Researcher: The target is a bacterial phosphoribosyl-AMP cyclohydrolase, with this sequence: MTTDPIEPKCREQGSEFLPKFDSNGLLSAVVTHAETAEVLMVAFMDREALDATIASGEAHFHSRSRGRLWKKGESSGHVLKVAEIGVDCDQDALVLRCHPQGPTCHTGAASCFYRRLEDGSLHRV

The starting binder is this nanobody: QLQLVESGGGLVQPGGSLRLSCEASGSTSSIYATAWYRQAPGKQRELVAWINKEGTTGYADSVKGRFTISRDNAKNTVYLQMNSLRPEDTAIYYCAATTLVGRKLTQHWGKGTPVTVSS

In silico complex, binder last:
Amino acid sequence: MTTDPIEPKCREQGSEFLPKFDSNGLLSAVVTHAETAEVLMVAFMDREALDATIASGEAHFHSRSRGRLWKKGESSGHVLKVAEIGVDCDQDALVLRCHPQGPTCHTGAASCFYRRLEDGSLHRV
Amino acid sequence: QLQLVESGGGLVQPGGSLRLSCEASGSTSSIYATAWYRQAPGKQRELVAWINKEGTTGYADSVKGRFTISRDNAKNTVYLQMNSLRPEDTAIYYCAATTLVGRKLTQHWGKGTPVTVSS
Repeated sequence: MTTDPIEPKCREQGSEFLPKFDSNGLLSAVVTHAETAEVLMVAFMDREALDATIASGEAHFHSRSRGRLWKKGESSGHVLKVAEIGVDCDQDALVLRCHPQGPTCHTGAASCFYRRLEDGSLHRV
Repeated sequence: QLQLVESGGGLVQPGGSLRLSCEASGSTSSIYATAWYRQAPGKQRELVAWINKEGTTGYADSVKGRFTISRDNAKNTVYLQMNSLRPEDTAIYYCAATTLVGRKLTQHWGKGTPVTVSS
């Protein structure tokens, strides 16, 4: 249960940036390629990750498996440079339009969405 | 035009201190946040510390407890106080400001100030 004191009308109808974090302190972030609109990855942000992303212009997330801040591409140099931030209607999800500085997926693929469900099994795209 | 000028770098002994300054001029009202990065020879650029327009700060784990970022709004200057310096802190330190103009988030970079920690 969130203890968020902000009324839904303020988020949905106002002009103020009021990110809404879920009961785990997280919101969803969809990363798209700034030029092609291709979805590159989906991850989660807490307040720290969101603040670090805006402060640096490079995408940071919350690692649910490690319970801490994670900067995309910190070791590889394949960072995601954020060009624009889109906000959904109730401000509990973001779209980060990014210029990737290399493959987004650790597998070497440009997108983490390198497979499709087709005829009951996964096929590479 | 937004311009950023770093100063305060130099040679310092291990255990010593330095205070870096980043003075902003031009279109400073659009700054959302200011950050310090560093890049050592042969290494990737590393986010070291940041401060947003509300005064919230953040630090890389490698510098927590030793470095402090602060801002003097009257001087349009962001500082990085670096204490208990180690040879591993040797790098070129860059100031960067993130602006939001219209829909665009843009980073603006200073030229860098070198810091060498050595005997």

Modeller: All structures, and every verdict on whether binding rises, falls or holds, are computed rather than measured.

Researcher: The first round puts tyrosine in place of Arg103 and arginine in place of Leu105 in the binder's CDR3. Arg103 rests against target Glu84, while Leu105 touches target Ile85 and shares a backbone hydrogen bond with Ala83. What happens?

Modeller: The pair is predicted to weaken binding greatly, so the start remains the parent sequence. The variant cannot be placed reliably on the target, and neither substitution can be blamed alone.

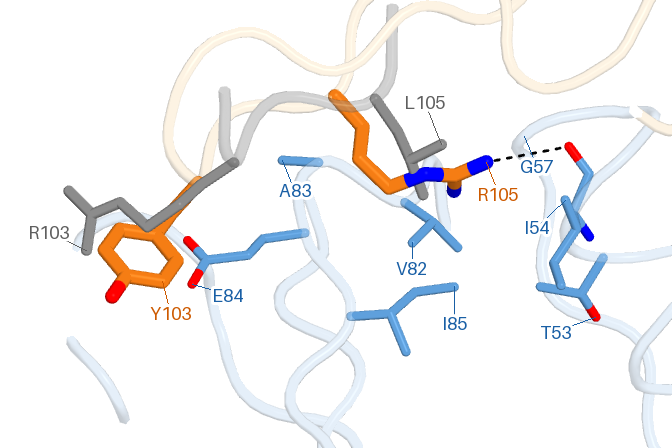
Tyrosine in place of Arg103 and arginine in place of Leu105, with old side chains gray, new ones orange and target residues, including Ala83, Glu84 and Ile85, blue. The close-ups each come from a single predicted structure, whose polar contacts are dashed; the text counts only contacts that most of the models share.

Researcher: What about isoleucine in place of Trp50, the CDR2 residue lying across target Asp51, Ala52 and Ala55?

Modeller: That gives a far poorer predicted binder, with no dependable bound structure. A compact, branched side chain probably cannot cover this stretch of target helix as the broad indole ring does.

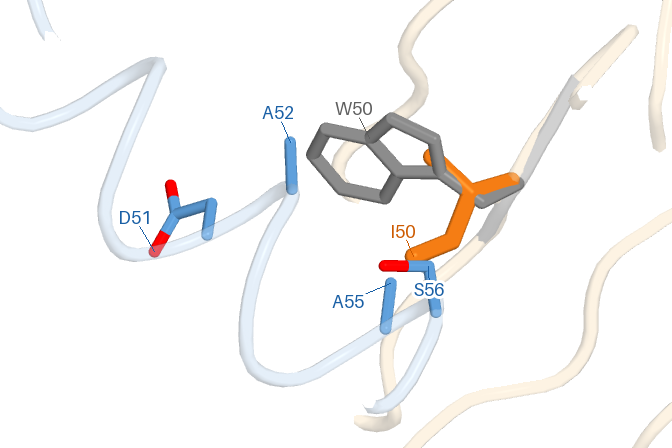
Isoleucine in place of Trp50, overlaid on the parent's pose beside target Asp51, Ala52 and Ala55.

Researcher: Also in CDR2, take threonine in place of Asn52 and tyrosine in place of Thr56. Both old residues only graze target Asp51.

Modeller: Together they are expected to help, and both enter the parent sequence. Thr52 settles against target Asp51, and Tyr56 reaches target Arg47. Closer packing along the helix is a plausible reason, though the credit belongs to the pair.

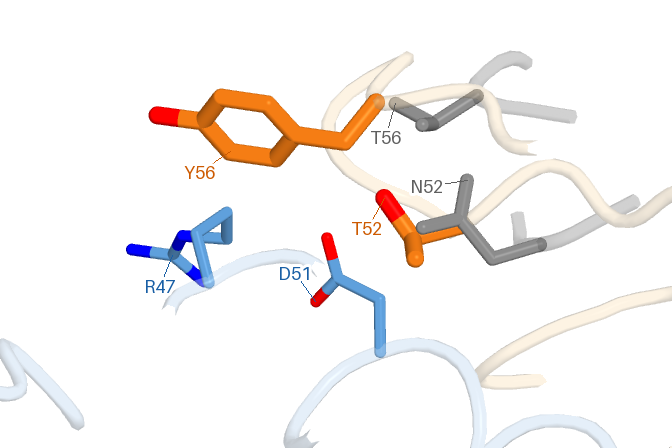
Threonine in place of Asn52 and tyrosine in place of Thr56, with target Arg47 and Asp51.

Researcher: How does serine in place of Thr98 fare? This CDR3 threonine hydrogen-bonds to the backbone of target Ile54 and Ala55 and leans on Ile54.

Modeller: It is predicted to stabilize the complex and is carried forward. Serine keeps those hydrogen bonds and now sits against target Ala55, although binder Leu105 loses touch with target Ile85. The hydroxyl seems to be the useful part, and it may fit more easily without threonine's methyl group.

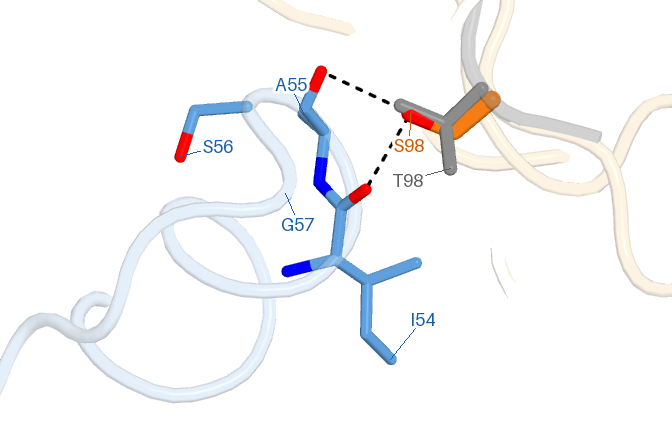
Serine in place of Thr98, beside target Ile54 and Ala55.

Researcher: Next come valine in place of Ala33 in CDR1 and arginine in place of Gln107 in CDR3. The alanine meets target Ala55, and the glutamine lies along target Ser56 and Gly57.

Modeller: This combination is expected to hurt and is dropped. Val33 touches target Ile54 as well as Ala55. Arg107 stays against target Ser56 and hydrogen-bonds to its backbone, but leaves Gly57. Either larger side chain could be a poor fit; this round cannot separate them.

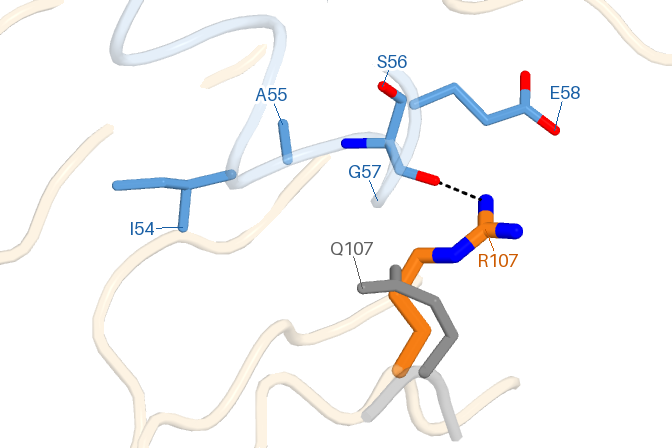
Arginine in place of Gln107, near target Ser56, Gly57 and Glu58.

Researcher: And valine in place of Leu105? In the current parent sequence, the leucine contacts target Ile54 and Val82 and retains its backbone bond to Ala83.

Modeller: Binding is predicted to weaken, so leucine stays. Valine keeps the backbone bond and lies along the target strand from Val82 to Ile85, but no longer reaches Ile54. A salt bridge between binder Lys64 and target Glu48 also disappears. Valine suits strands in general, yet may be too short for this spot.

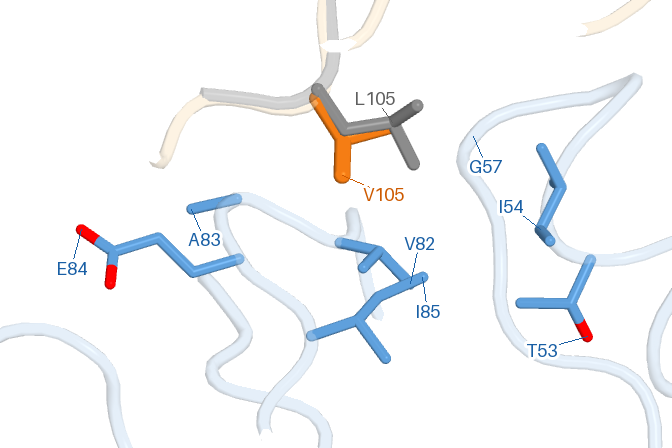
Valine in place of Leu105, with target Ile54 and Val82 through Ile85.

Researcher: What does valine in place of Tyr56 do, given that the ring rests on target Arg47?

Modeller: It makes a poorer predicted binder. Valine loses that contact and only brushes target Asp51. An aromatic ring offers a broad surface to arginine's long side chain, which valine presumably lacks the reach to replace.

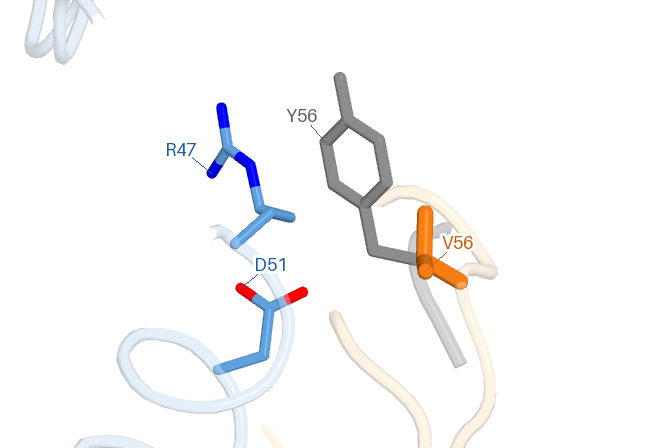
Valine in place of Tyr56, beside target Arg47 and Asp51.

Researcher: Suppose valine in place of Ala33 comes alone, where the alanine's methyl meets target Ala55.

Modeller: By itself it is predicted to destabilize the complex. Valine adds contact with target Ile54, and binder Tyr37 gains a hydrogen bond to the backbone of target Ala55. However, binder Leu105 loses its backbone bond to target Ala83. Extra bulk here may shift how the nanobody sits, so added contacts need not mean a better fit.

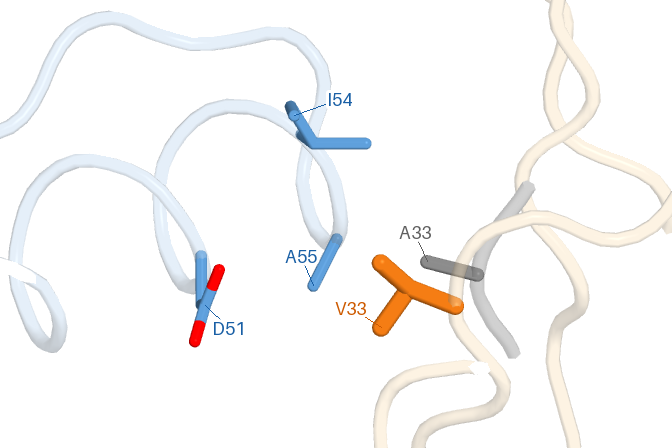
Valine in place of Ala33, with target Asp51, Ile54 and Ala55.

Researcher: How about lysine in place of Trp50, over target Asp51, Ala52 and Ala55?

Modeller: That is expected to hurt badly. No trustworthy bound arrangement emerges, so the new contacts are unknown. Despite acidic target residues nearby, a thin, flexible chain with a charged tip is probably a poor cover for the alanines.

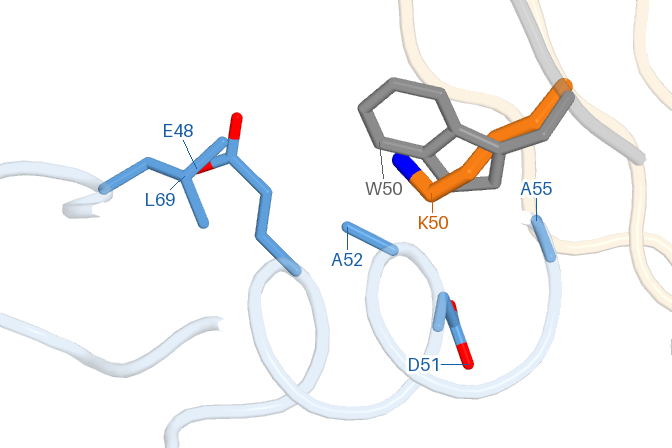
Lysine in place of Trp50, near target Glu48, Asp51, Ala52 and Ala55.

Researcher: Consider asparagine in place of Gln107, which runs alongside target Ser56 and Gly57.

Modeller: The predicted weakening is large. Asparagine hydrogen-bonds to the backbone of target Ser56 but gives up glutamine's packing, and binder Ser98 loses its hydrogen bond to target Ala55. Holding the same amide on a shorter chain may disturb the neighbouring part of CDR3.

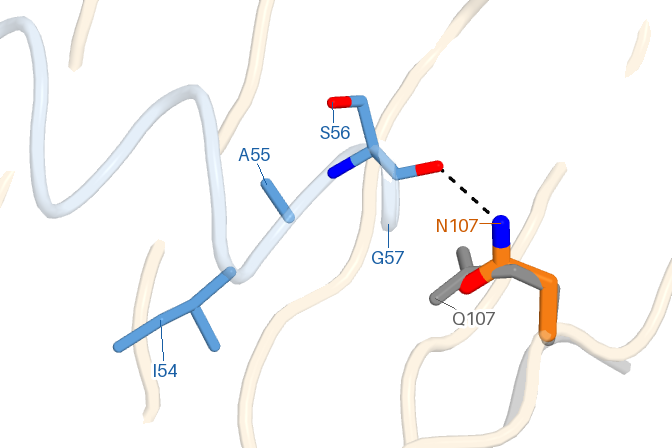
Asparagine in place of Gln107, beside target Ala55, Ser56 and Gly57.

Researcher: Now isoleucine in place of Ala33, with asparagine in place of Thr52. The old residues touch target Ala55 and Asp51, respectively.

Modeller: The result is a poorer predicted binder, and neither is kept. Ile33 spreads over target Asp51, Ile54 and Ala55, and Asn52 hydrogen-bonds to that aspartate. Meanwhile, binder Trp50 loses target Ala55, binder Tyr37 loses its packing against target Ser56, and the salt bridge from binder Lys64 goes. Crowding at position 33 would agree with the valine result, though asparagine may contribute.

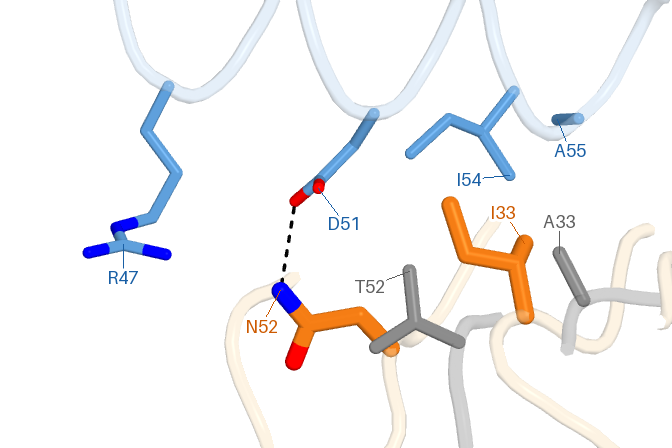
Isoleucine in place of Ala33 and asparagine in place of Thr52, with target Asp51, Ile54 and Ala55.

Researcher: What follows from proline in place of Lys104, a CDR3 residue that only skims target Ala83?

Modeller: It is predicted to destabilize the complex severely. Proline's contact is just as faint, and although binder Lys64 loses its salt bridge, the contacts do not explain so large an effect. Proline restricts the backbone and might strain the loop beside binder Leu105.

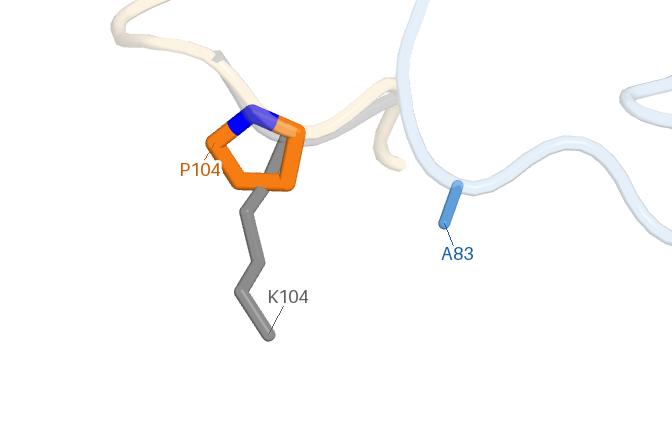
Proline in place of Lys104, next to target Ala83.

Researcher: And leucine in place of Tyr56, the binder's partner for target Arg47?

Modeller: That is expected to hurt, so tyrosine remains. Leucine still touches the arginine, which suggests that reaching it is not enough. A flat aromatic ring may suit the guanidinium group better than an aliphatic chain does.

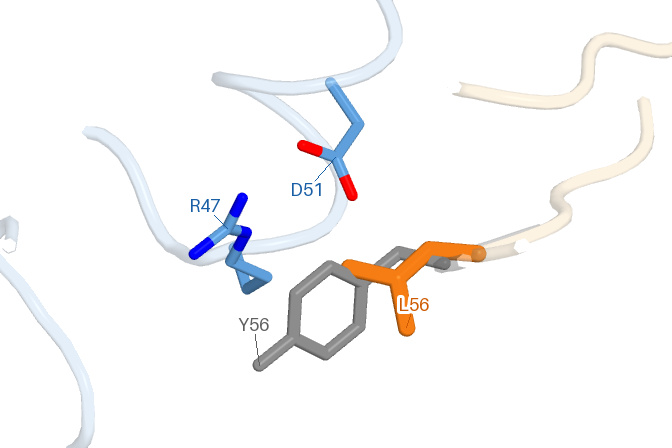
Leucine in place of Tyr56, with target Arg47 and Asp51.

Researcher: In CDR1, what about isoleucine in place of Tyr32, whose side chain lies against target Ile54?

Modeller: This substitution is predicted to strengthen binding and joins the parent sequence. Ile32 touches the same residue, so the contacts alone give no explanation. A smaller, wholly nonpolar side chain may nest more neatly against the target's isoleucine.

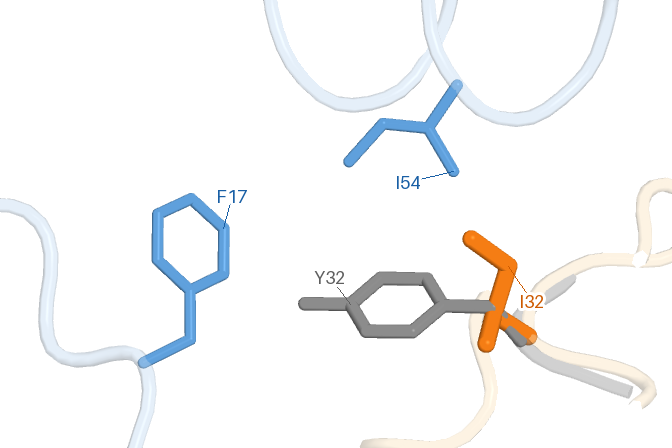
Isoleucine in place of Tyr32, near target Phe17 and Ile54.

Researcher: Take tyrosine in place of both Arg103 and Leu105. The arginine contacts target Glu84, while the leucine touches target Val82 and pairs with the backbone of Ala83.

Modeller: Together they are predicted to weaken binding and are set aside. Tyr103 still meets target Glu84. Tyr105 keeps the backbone pairing but leaves target Val82 for Ile54 and Gly57, hydrogen-bonding to their backbones, while binder Gln107 loses that glycine. The ring may crowd its neighbours, or removing the positive charge near Glu84 may be costly.

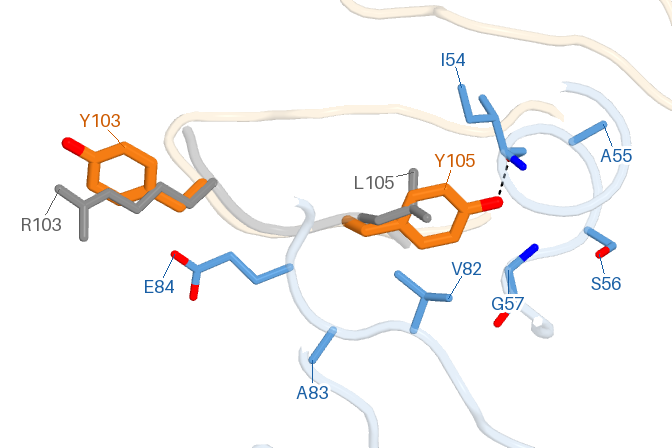
Tyrosine in place of both Arg103 and Leu105, with target Ile54, Gly57 and Val82 through Glu84.

Researcher: What happens with arginine in place of Trp50, on the target patch of Asp51, Ala52 and Ala55?

Modeller: The variant is a poorer predicted binder. Arginine covers the same residues and adds a salt bridge to target Glu48. Its flat guanidinium may imitate part of the ring in a way isoleucine and lysine cannot, but even the charge pairing apparently fails to replace tryptophan's broad surface.

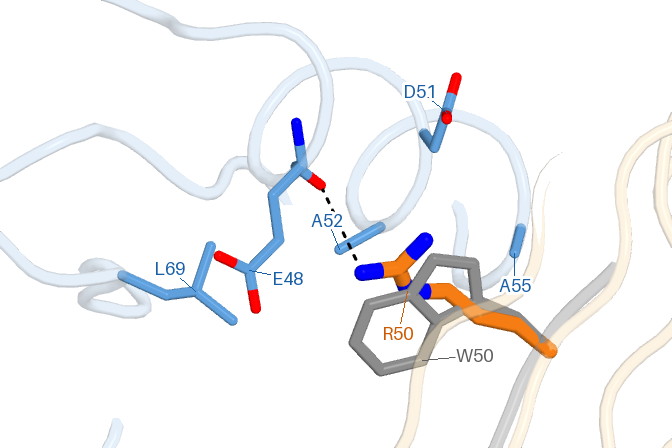
Arginine in place of Trp50, beside target Glu48, Asp51, Ala52 and Ala55.

Researcher: How about threonine in place of Ser98 with serine in place of Arg103? Ser98 touches target Ala55 and hydrogen-bonds to the backbone there and at Ile54, and Arg103 rests on target Glu84.

Modeller: The pair is expected to hurt and is not retained. Thr98 keeps the hydrogen bonds but shifts its packing to target Ile54, while Ser103 touches and hydrogen-bonds to target Glu84. Restoring threonine undoes an earlier predicted gain and probably explains some of the loss; the effect of Ser103 alone is unknown.

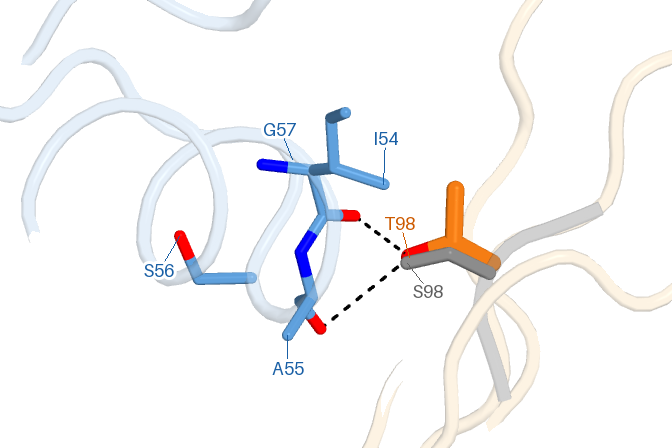
Threonine in place of Ser98, with target Ile54 through Gly57.

Researcher: Which design ranks highest overall?

Modeller: The one with isoleucine in place of Tyr32, threonine in place of Asn52, tyrosine in place of Thr56 and serine in place of Thr98. It is a far better predicted binder than the start, with a confidently modelled interface: QLQLVESGGGLVQPGGSLRLSCEASGSTSSIIATAWYRQAPGKQRELVAWITKEGYTGYADSVKGRFTISRDNAKNTVYLQMNSLRPEDTAIYYCAASTLVGRKLTQHWGKGTPVTVSS

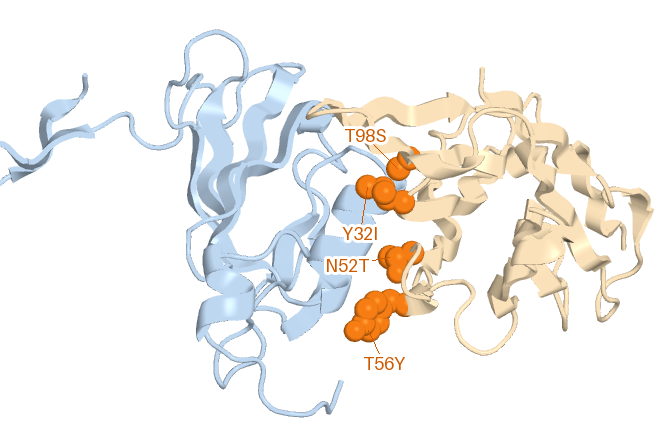
The whole final complex, with the target pale blue, the binder pale orange and side chains that differ from the start as orange spheres.

Researcher: So what does this target want from a binder?

Modeller: The predictions favor close packing along the target helix from Arg47 to Ser56. On the binder, that means tryptophan at 50 over target Asp51, Ala52 and Ala55, tyrosine at 56 against target Arg47, and isoleucine at 32 against target Ile54. Small residues are preferred nearby: alanine at 33, and serine at 98 to hydrogen-bond to the target backbone. Threonine at 52 fits, though its contribution is never isolated.

Further along CDR3, they favor leucine at 105, touching target Val82 and pairing with the backbone of Ala83, and glutamine at 107 along target Ser56 and Gly57. Arginine at 103 stays beside target Glu84, on evidence from paired substitutions only.

The predictions argue against replacing the binder's rings at 50 and 56, enlarging 33, shortening 105 or 107, or putting proline at 104. An added hydrogen bond or salt bridge is not expected to make up for a side chain of unsuitable shape.